Side-chain replacements in a minibinder against a bacterial 3-oxoacyl-ACP reductase

The starting design was a helical minibinder of 72 residues, modelled against a bacterial 3-oxoacyl-ACP reductase. All structures and binding effects described here were computed estimates, and would need confirming by experiment.

Target sequence: MTASHPRTALILGASRGLGLALVEEYLHRDWHVVATVRGETPAALSRLAAASEGRLRVERADIARGSDIDALRRTLDGIAFDLVFVNAGVMTQTRDANGATISDEEFAHVMATNVLGPMRVLEAFESLVPRSGTLSVMSSGLGSIENNVDGAWTVYRASKSALNQMLRSFANVRKGDPRAVLAIAPGWVRTDMGGADAALSVEESIPRVVDVIEAHRGKAGAHYVNYQGQILPW

Starting binder sequence: GIDFAELIENNPEAKEFYKGYKKFLEAADEMDEEDFNFIEAEFLAEAQNLFRKNGLPSPGLAKKFLESIAKQ

Co-folded model of the target and the binder:
């Protein structure tokens, strides 16, 4: 049985990488897509919009800025989103940055970008997501406290653990809510691996990510899963 | 410690991990540093999860596994 109406996705952070690839895959599945970019619309996204026959709409928003999120929410009022996917994240400048070495400015930027921005988006847009819809953020397998036996990427791990915690709280305070709330650990699907020998090309990996997302539709509450659909320990 | 060659040979999930990480490393020169860091971080996370699922969650084991593969 086919869906009664075309579905619509909001994909924030769509200028490149996983975000751009998700836009392309959802368009290929005949979804309507609203995609956001921070700055100038990349040529690849403009080409997708031109080919989409009106199914792709590109908006400009920096989700690290609360005023941009507020403005976007007003601009998109009245649209029902079957999926909201926040693709945001920055690494620390050094792999081993820690409490002794990271600047106040970098720590604040990482937390604002990796944690506050995504959660502000979910808070602002959940009213536009029907009861059959899904809310999702780009997390990381490094956000698992249980799996953290190495400590590498200390501050980045902390940011993704904090995101996971806020996501669980978001879901758990909404008793009886049937919507799926996903923390996706994307794996290496974020890279544009060139060459004929790439084992996990974007073309093969992105449908898996979308299949994992759609397989959770209607599974109420918070889920922490990787791109293969494996459950990760928080 | 752990015999990584034996793990790769006898565990299908570890074997697929090995193949993916080798291909990532082969593509590394074509990546900017931020993309490399994001992907390597996710491989570390996957290795940690692999070892936890197989009862081997010792400190530093996932990092040593990645380093072992990189030397080959």
């Amino acid at each position: 049985m086919t869906a009664s109406h075309p579905r619509t996705a909001l994909i924030l952070g769509a200028s490149r990488g996983l975000g751009l690839a998700l836009v392309e895959e959802y368009l290929h599945r005949d979804w309507h897509v609203v995609a956001t970019v921070r700055g100038e619309t990349p040529a690849a996204l403009s080409r997708l919009a031109a080919a989409s026959e009106g199914r792709l709409r590109v908006e400009r928003a920096d989700i690290a800025r609360g005023s941009d999120i507020d403005a976007l929410r007003r601009t998109l009022d009245g649209i029902a989103f079957d999926l909201v996917f926040v693709n945001a994240g920055v690494m620390t400048q050094t792999r081993d940055a820690n409490g002794a070495t990271i600047s106040d400015e970098e720590f604040a930027h990482v937390m604002a970008t990796n944690v506050l921005g995504p959660m502000r988006v979910l808070e602002a847009f959940e009213s536009l997501v029907p009861r059959s819809g899904t809310l999702s953020v780009m997390s990381s397998g490094l956000g698992s406290i249980e799996n953290n036996v190495d400590g590498a990427w200390t501050v980045y791990r902390a940011s993704k653990s904090a995101l996971n915690q806020m996501l669980r709280s978001f879901a758990n305070v909404r008793k009886g809510d049937p919507r799926a709330v996903l923390a996706i650990a994307p794996g290496w699907v974020r890279t544009d691996m060139g060459g004929a020998d790439a084992a996990l090309s974007v073309e093969e990996s992105i449908p898996r990510v979308v299949d994992v997302i759609e397989a959770h539709r209607g599974k109420a509450g918070a889920h922490y899963v990787n791109y293969q659909g494996q459950i990760l320990p928080w | 410690g752990i015999d990584f060659a034996e793990l790769i040979e006898n565990n299908p999930e570890a074997k697929e991990f090995y193949k993916g990480y080798k291909k990532f490393l082969e593509a590394a020169d074509e990546m900017d540093e931020e993309d490399f860091n994001f992907i390597e971080a996710e491989f570390l996370a996957e290795a940690q999860n692999l070892f936890r699922k197989n009862g081997l969650p010792s400190p530093g084991l996932a990092k040593k596994f990645l380093e072992s593969i990189a030397k080959q």

The binder laid its third helix across a surface made mostly of target loops. Binder Glu42 hydrogen-bonded to target Ser140, flanked by binder Ala41 and Ala45 against target Leu142, and binder Ile39, Phe43 and Glu46 against target Trp188. Further along, binder Gln48, Asn49 and Arg52 made polar contacts with the target's Asn147, Asp150 and Arg157. The backbone of binder Gly60, in the following loop, also bonded to target Asp150. The starting design served as the first running best.

Trial 1. With I39L in place, predicted binding stayed level. Leucine kept this third-helix position against target Trp188 and also reached target Arg190, while binder Glu42 lost a hydrogen bond to the backbone of target Gly141. The site seemed to accept either hydrophobic isomer, and the replacement was not kept.

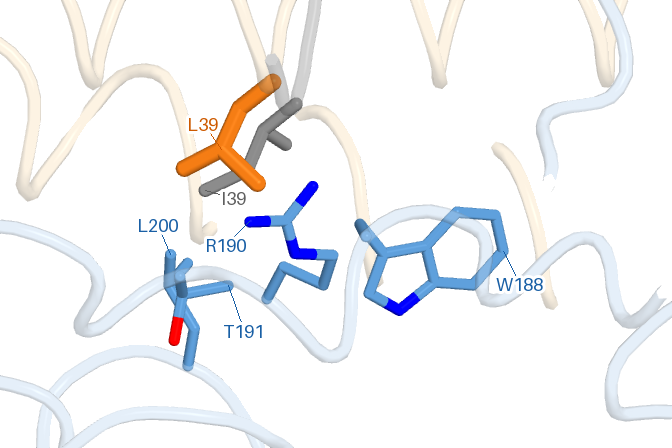
I39L beside target Trp188 and Arg190, with the old side chain in gray, the new one in orange and target residues in blue. Here and below, any dashes link polar atoms that lie close in one sampled model; the text counts only contacts that most of the models share.

Trial 2. The A41V, A45L, G60Y and L61F variant was predicted to be a far weaker binder than the running best, and could not be placed reliably. The alanines had sat against target Leu142 and its neighbours, where larger side chains may not fit. Tyrosine may also have distorted the binder loop at Gly60, so no single cause could be assigned.

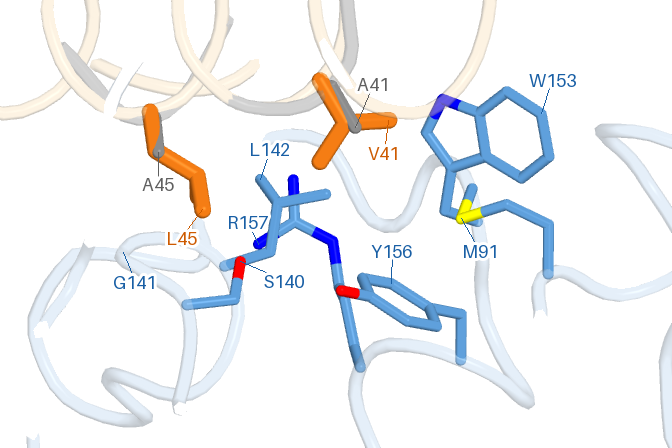
A41V and A45L, laid onto the earlier pose, near target Gly141, Leu142 and Trp153.

Trial 3. With F24E, I39E, R52Q and G60E, the binder was predicted to grip the target far worse, and its position became uncertain. Charge replaced the hydrophobic contact with target Trp188 at position 39, and arrived near acidic target Asp150 at position 60. Arg52 had bonded to target Asn147, while Phe24, without a steady target contact, may have supported the binder's fold. Any of these changes could have contributed.

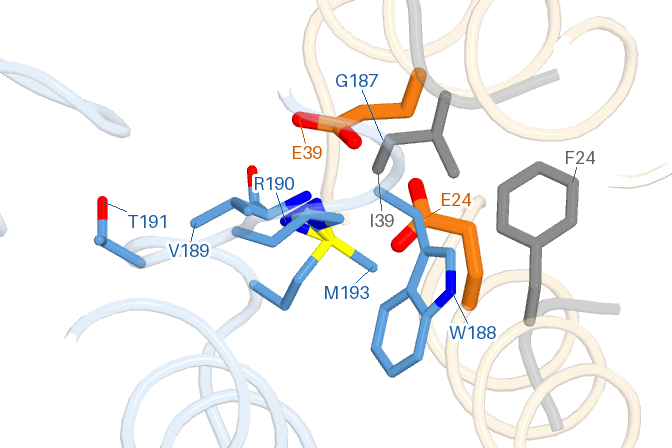
I39E and F24E near target Trp188, Arg190 and Met193.

Trial 4. After S58Q and K63E, modelled binding moved upward, and the variant became the running best. Loop position 58 only grazed target Val149 with either side chain. In the fourth helix, Lys63 had scarcely met the target, whereas Glu63 formed a salt bridge with target Arg95, despite lying near the like charge of target Asp150. Binder Glu40 lost its own bridge to that arginine, and binder Glu46 gained a hydrogen bond to target Tyr227. The new bridge was a plausible cause, although K63E was not tested alone.

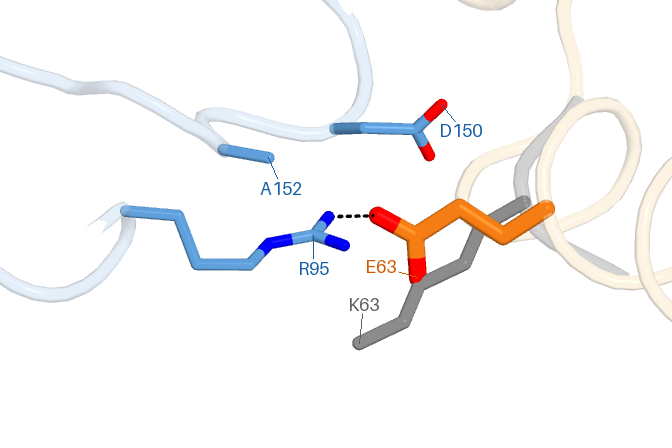
K63E with target Arg95 and Asp150.

Trial 5. On this prediction, E42D with G60A would make binding much weaker, and no dependable pose emerged. Aspartate keeps the charge of Glu42 but is a carbon shorter, and may not have reached target Ser140 and the Gly141 backbone. Alternatively, the loop may have needed a backbone shape that only glycine adopts easily.

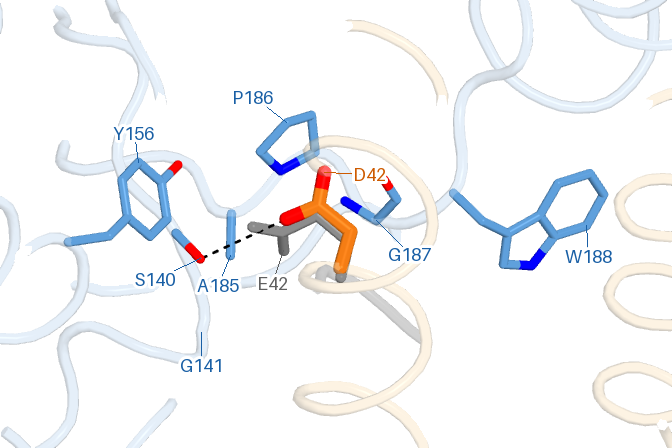
E42D near target Ser140, Gly141 and Gly187.

Trial 6. With E46D in place, computed binding held level. The shorter acid gave up the hydrogen bond to target Tyr227 and only brushed that region, while binder Glu16 gained one to target Gln228. The Tyr227 bond thus seemed dispensable or easily offset. Glu46 was retained.

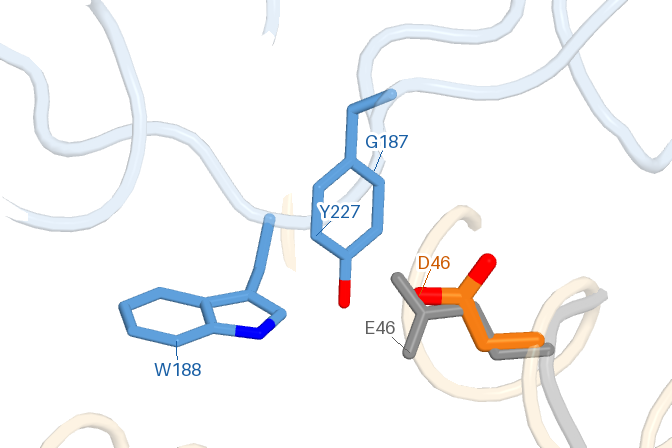
E46D beside target Trp188 and Tyr227.

Trial 7. The E30D, N37T, A41S and L61F variant was a weaker binder than the running best in the prediction. Asp30, in the second helix, lost the contacts Glu30 had made with target Gly194 and Gly195. Thr37 kept target Trp153 but lost Met91, Ser41 settled against the same tryptophan, and Phe61 made no lasting contact. The shorter reach at positions 30 and 37 may have outweighed new second-helix packing on target Trp188.

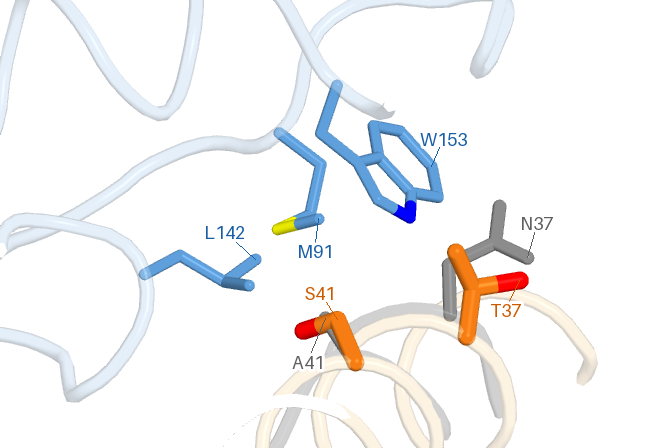
N37T and A41S with target Met91, Leu142 and Trp153.

Trial 8. With E34P, A41S, E42A and G60L, the modelled grip was far worse, and the binder found no trustworthy position. Alanine could not supply the hydrogen bonds Glu42 had made around target Ser140, and proline may have disturbed the third helix. As in trial 5, Glu42 and Gly60 changed together, so their roles could not be separated.

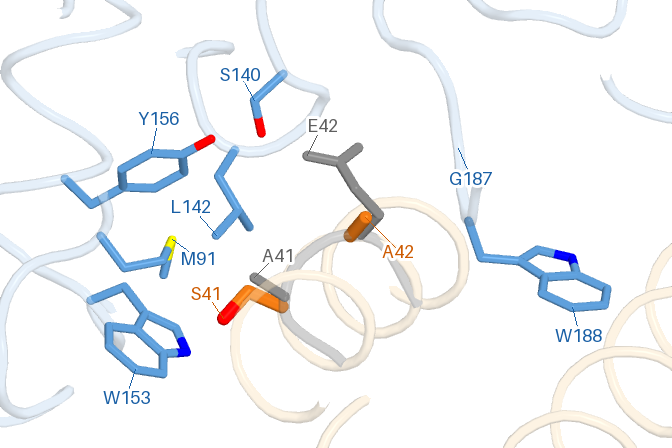
E42A and A41S, laid onto the earlier pose, near target Ser140, Leu142 and Trp153.

Trial 9. After F43I and E46R, predicted binding moved sharply downward. Ile43 still lay against target Trp188, and Arg46 touched that ring while preserving the hydrogen bond to target Tyr227. The contacts did not explain the loss, though removing an aromatic ring or reversing a charge may have been costly.

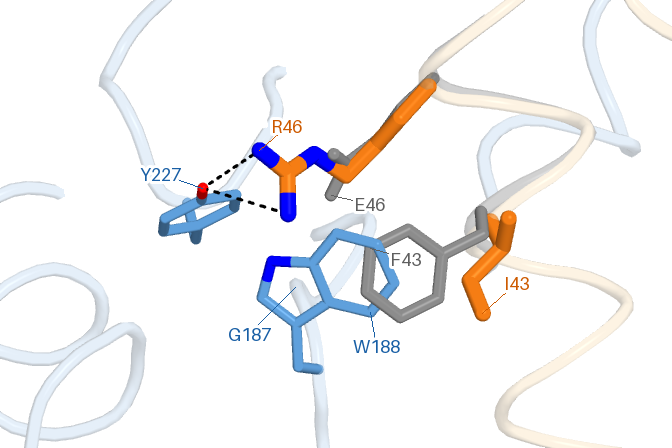
E46R and F43I beside target Trp188 and Tyr227.

Trial 10. On this prediction, M31R would make binding weaker. Met31, in the loop before the third helix, had rested against target Met193, whereas arginine only skimmed target Thr191 and Gly195. As the sole replacement, it suggested that this site favored a hydrophobic side chain over a charged one.

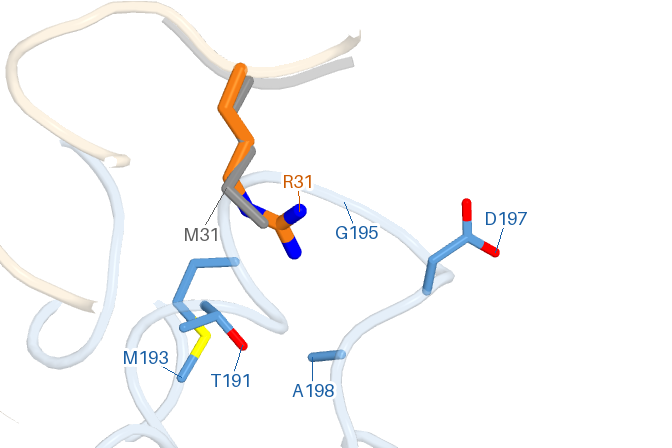
M31R near target Thr191, Met193 and Gly195.

Trial 11. With A27V in place, predicted binding was essentially unchanged. Ala27, in the second helix, had touched target Met193, and the bulkier valine found no steady partner. That contact apparently mattered little, and alanine was kept.

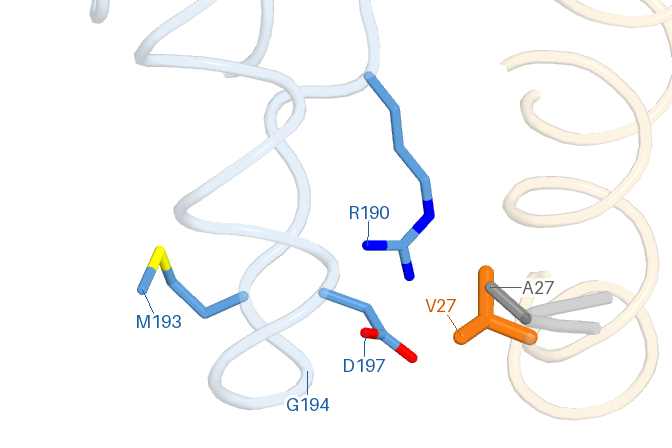
A27V near target Met193 and Gly194.

Trial 12. The K23N, E42R, R52H and K53R variant was computed to be a far weaker binder than the running best, with no reliable placement. Arginine put a long, positive side chain where Glu42 had fitted against target Ser140 and Gly187. This was the likeliest cause, but binder Lys23 and Arg52, which had contacted target Ala199 and Asn147 respectively, changed too.

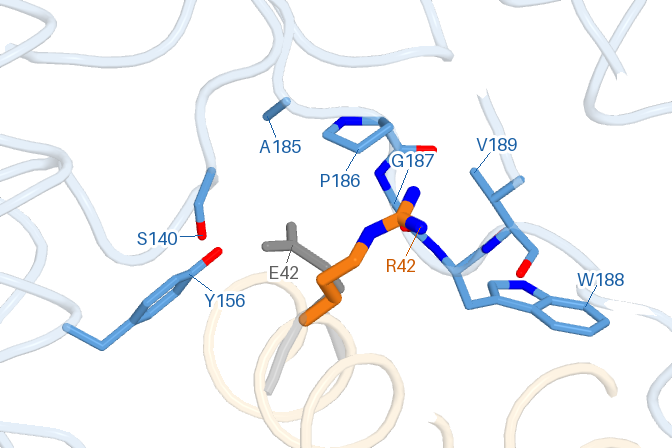
E42R, laid onto the earlier pose, near target Ser140, Pro186 and Gly187.

Trial 13. With Q48E, the binder was predicted to grip the target better, and this became the running best. Gln48, in the third helix, had hydrogen-bonded to target Asp150 and Arg157. Glutamate, nearly identical in shape, formed a salt bridge with Arg157 and bonded to the Asp150 backbone. These interactions apparently outweighed repulsion from the aspartate's side chain.

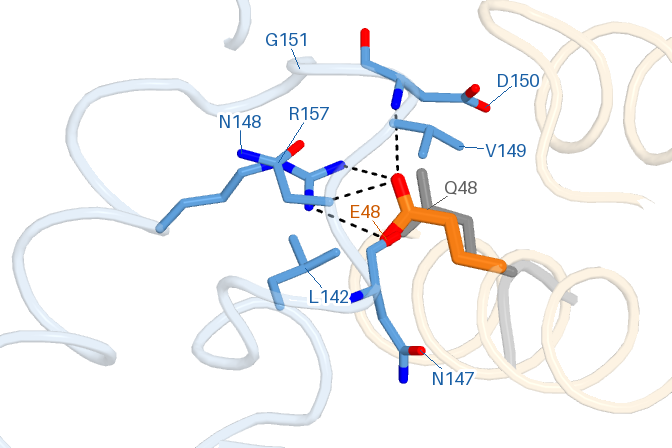
Q48E with target Asn147, Asp150 and Arg157.

Trial 14. After A41R and A45D, modelled binding moved steeply downward, and the pose could not be established. Both alanines had lain against target Leu142, with Ala45 also meeting target Gly141. Larger, charged side chains probably suited this close, nonpolar site poorly, consistent with the crowding suspected in trial 2.

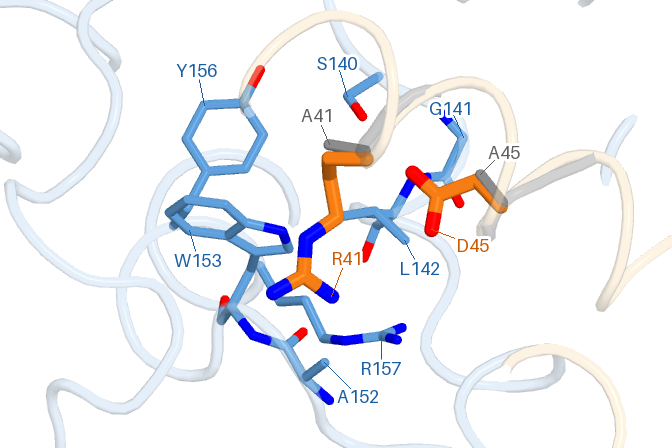
A41R and A45D, laid onto the earlier pose, near target Gly141, Leu142 and Trp153.

Trial 15. On this prediction, A27V with F36Y would make binding no different. Val27 now touched target Asp197, while third-helix position 36 stayed out of steady contact with either ring. Backbone hydrogen bonds from binder Ala62 and Glu63 to target Asp150 were lost without evident net cost. Neither replacement was carried forward.

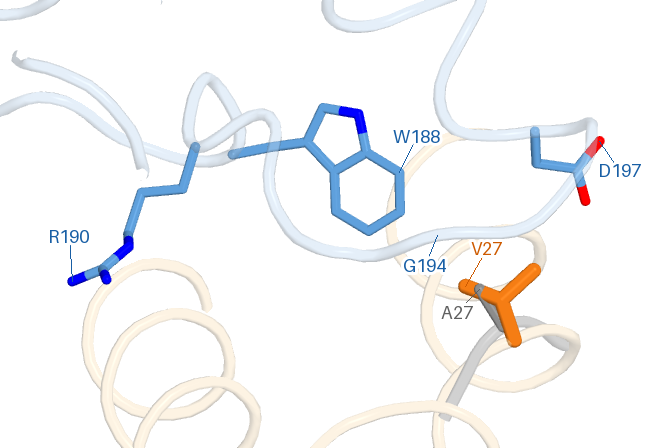
A27V near target Gly194 and Asp197.

Trial 16. With N49F, R52H, E63L and L66M in place, computed binding stayed level. Phe49 exchanged a hydrogen bond to target Asn147 for packing against target Gln230, Leu232 and Pro233, and His52 moved its position's hydrogen bond from target Asn147 to Glu146. Leu63 forfeited the salt bridge with target Arg95, and Met66 had no steady partner. Gains and losses may have cancelled, and the running best stood.

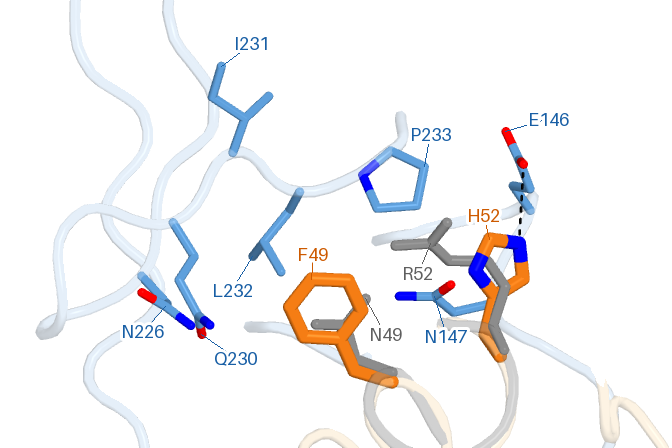
N49F and R52H with target Glu146, Asn147, Leu232 and Pro233.

Trial 17. The I39L, N49F, R52H and L61V variant was predicted to be a stronger binder than the running best, and replaced it. Phe49 again covered target Leu232 and Pro233, and His52 again bonded to target Glu146. This time binder Glu63 remained, and binder Glu40 also bridged to target Arg95. Leu39 reached target Arg190, while Val61 stayed peripheral. Since I39L alone had been neutral, the gain plausibly came from positions 49 and 52 with Glu63 preserved, although no variant isolated this.

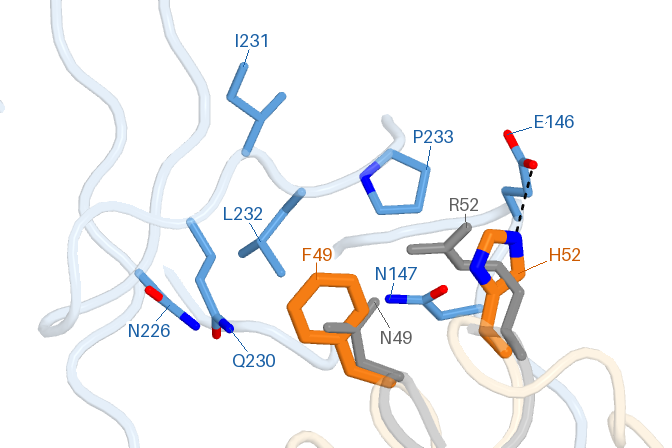
N49F and R52H near target Glu146, Asn147, Gln230 and Pro233.

The design from trial 17 was the best overall, carrying I39L, Q48E, N49F, R52H, S58Q, L61V and K63E. Its interface was modelled with confidence, and its predicted binding was far better than at the start.

Final binder sequence: GIDFAELIENNPEAKEFYKGYKKFLEAADEMDEEDFNFLEAEFLAEAEFLFHKNGLPQPGVAEKFLESIAKQ

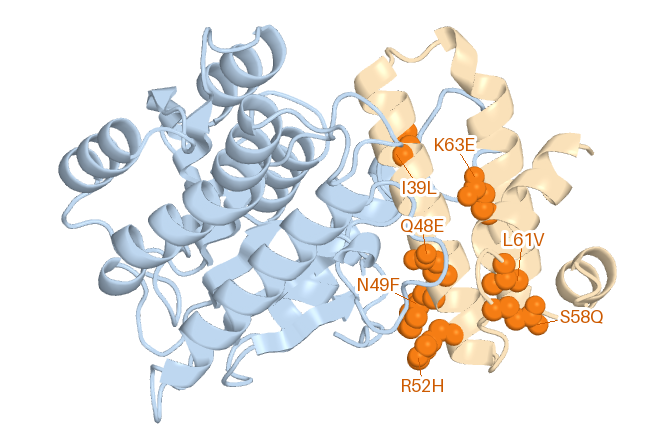
The whole final complex, with the target in pale blue, the binder in pale orange and side chains that differ from the start as orange spheres.

For this target, the predictions favored a binder anchored by its third helix, with glutamate at position 42 against target Ser140 and small residues at 41 and 45 near target Trp153 and Leu142. They favored acids facing the target's arginines, most clearly binder Glu48 at Arg157 and probably binder Glu63 at Arg95. Hydrophobic side chains suited binder position 31 at target Met193, and positions 39 and 43 at target Trp188. Binder Phe49 over target Leu232 and Pro233, with binder His52 at target Glu146, was favored in combination with other replacements. The changes to avoid were bulk or charge at 41 and 45, arginine at 31, and F43I paired with E46R. Every variant that replaced binder Glu42 or Gly60 also fared far worse in the predictions, so both appeared safest left intact, although neither was changed alone.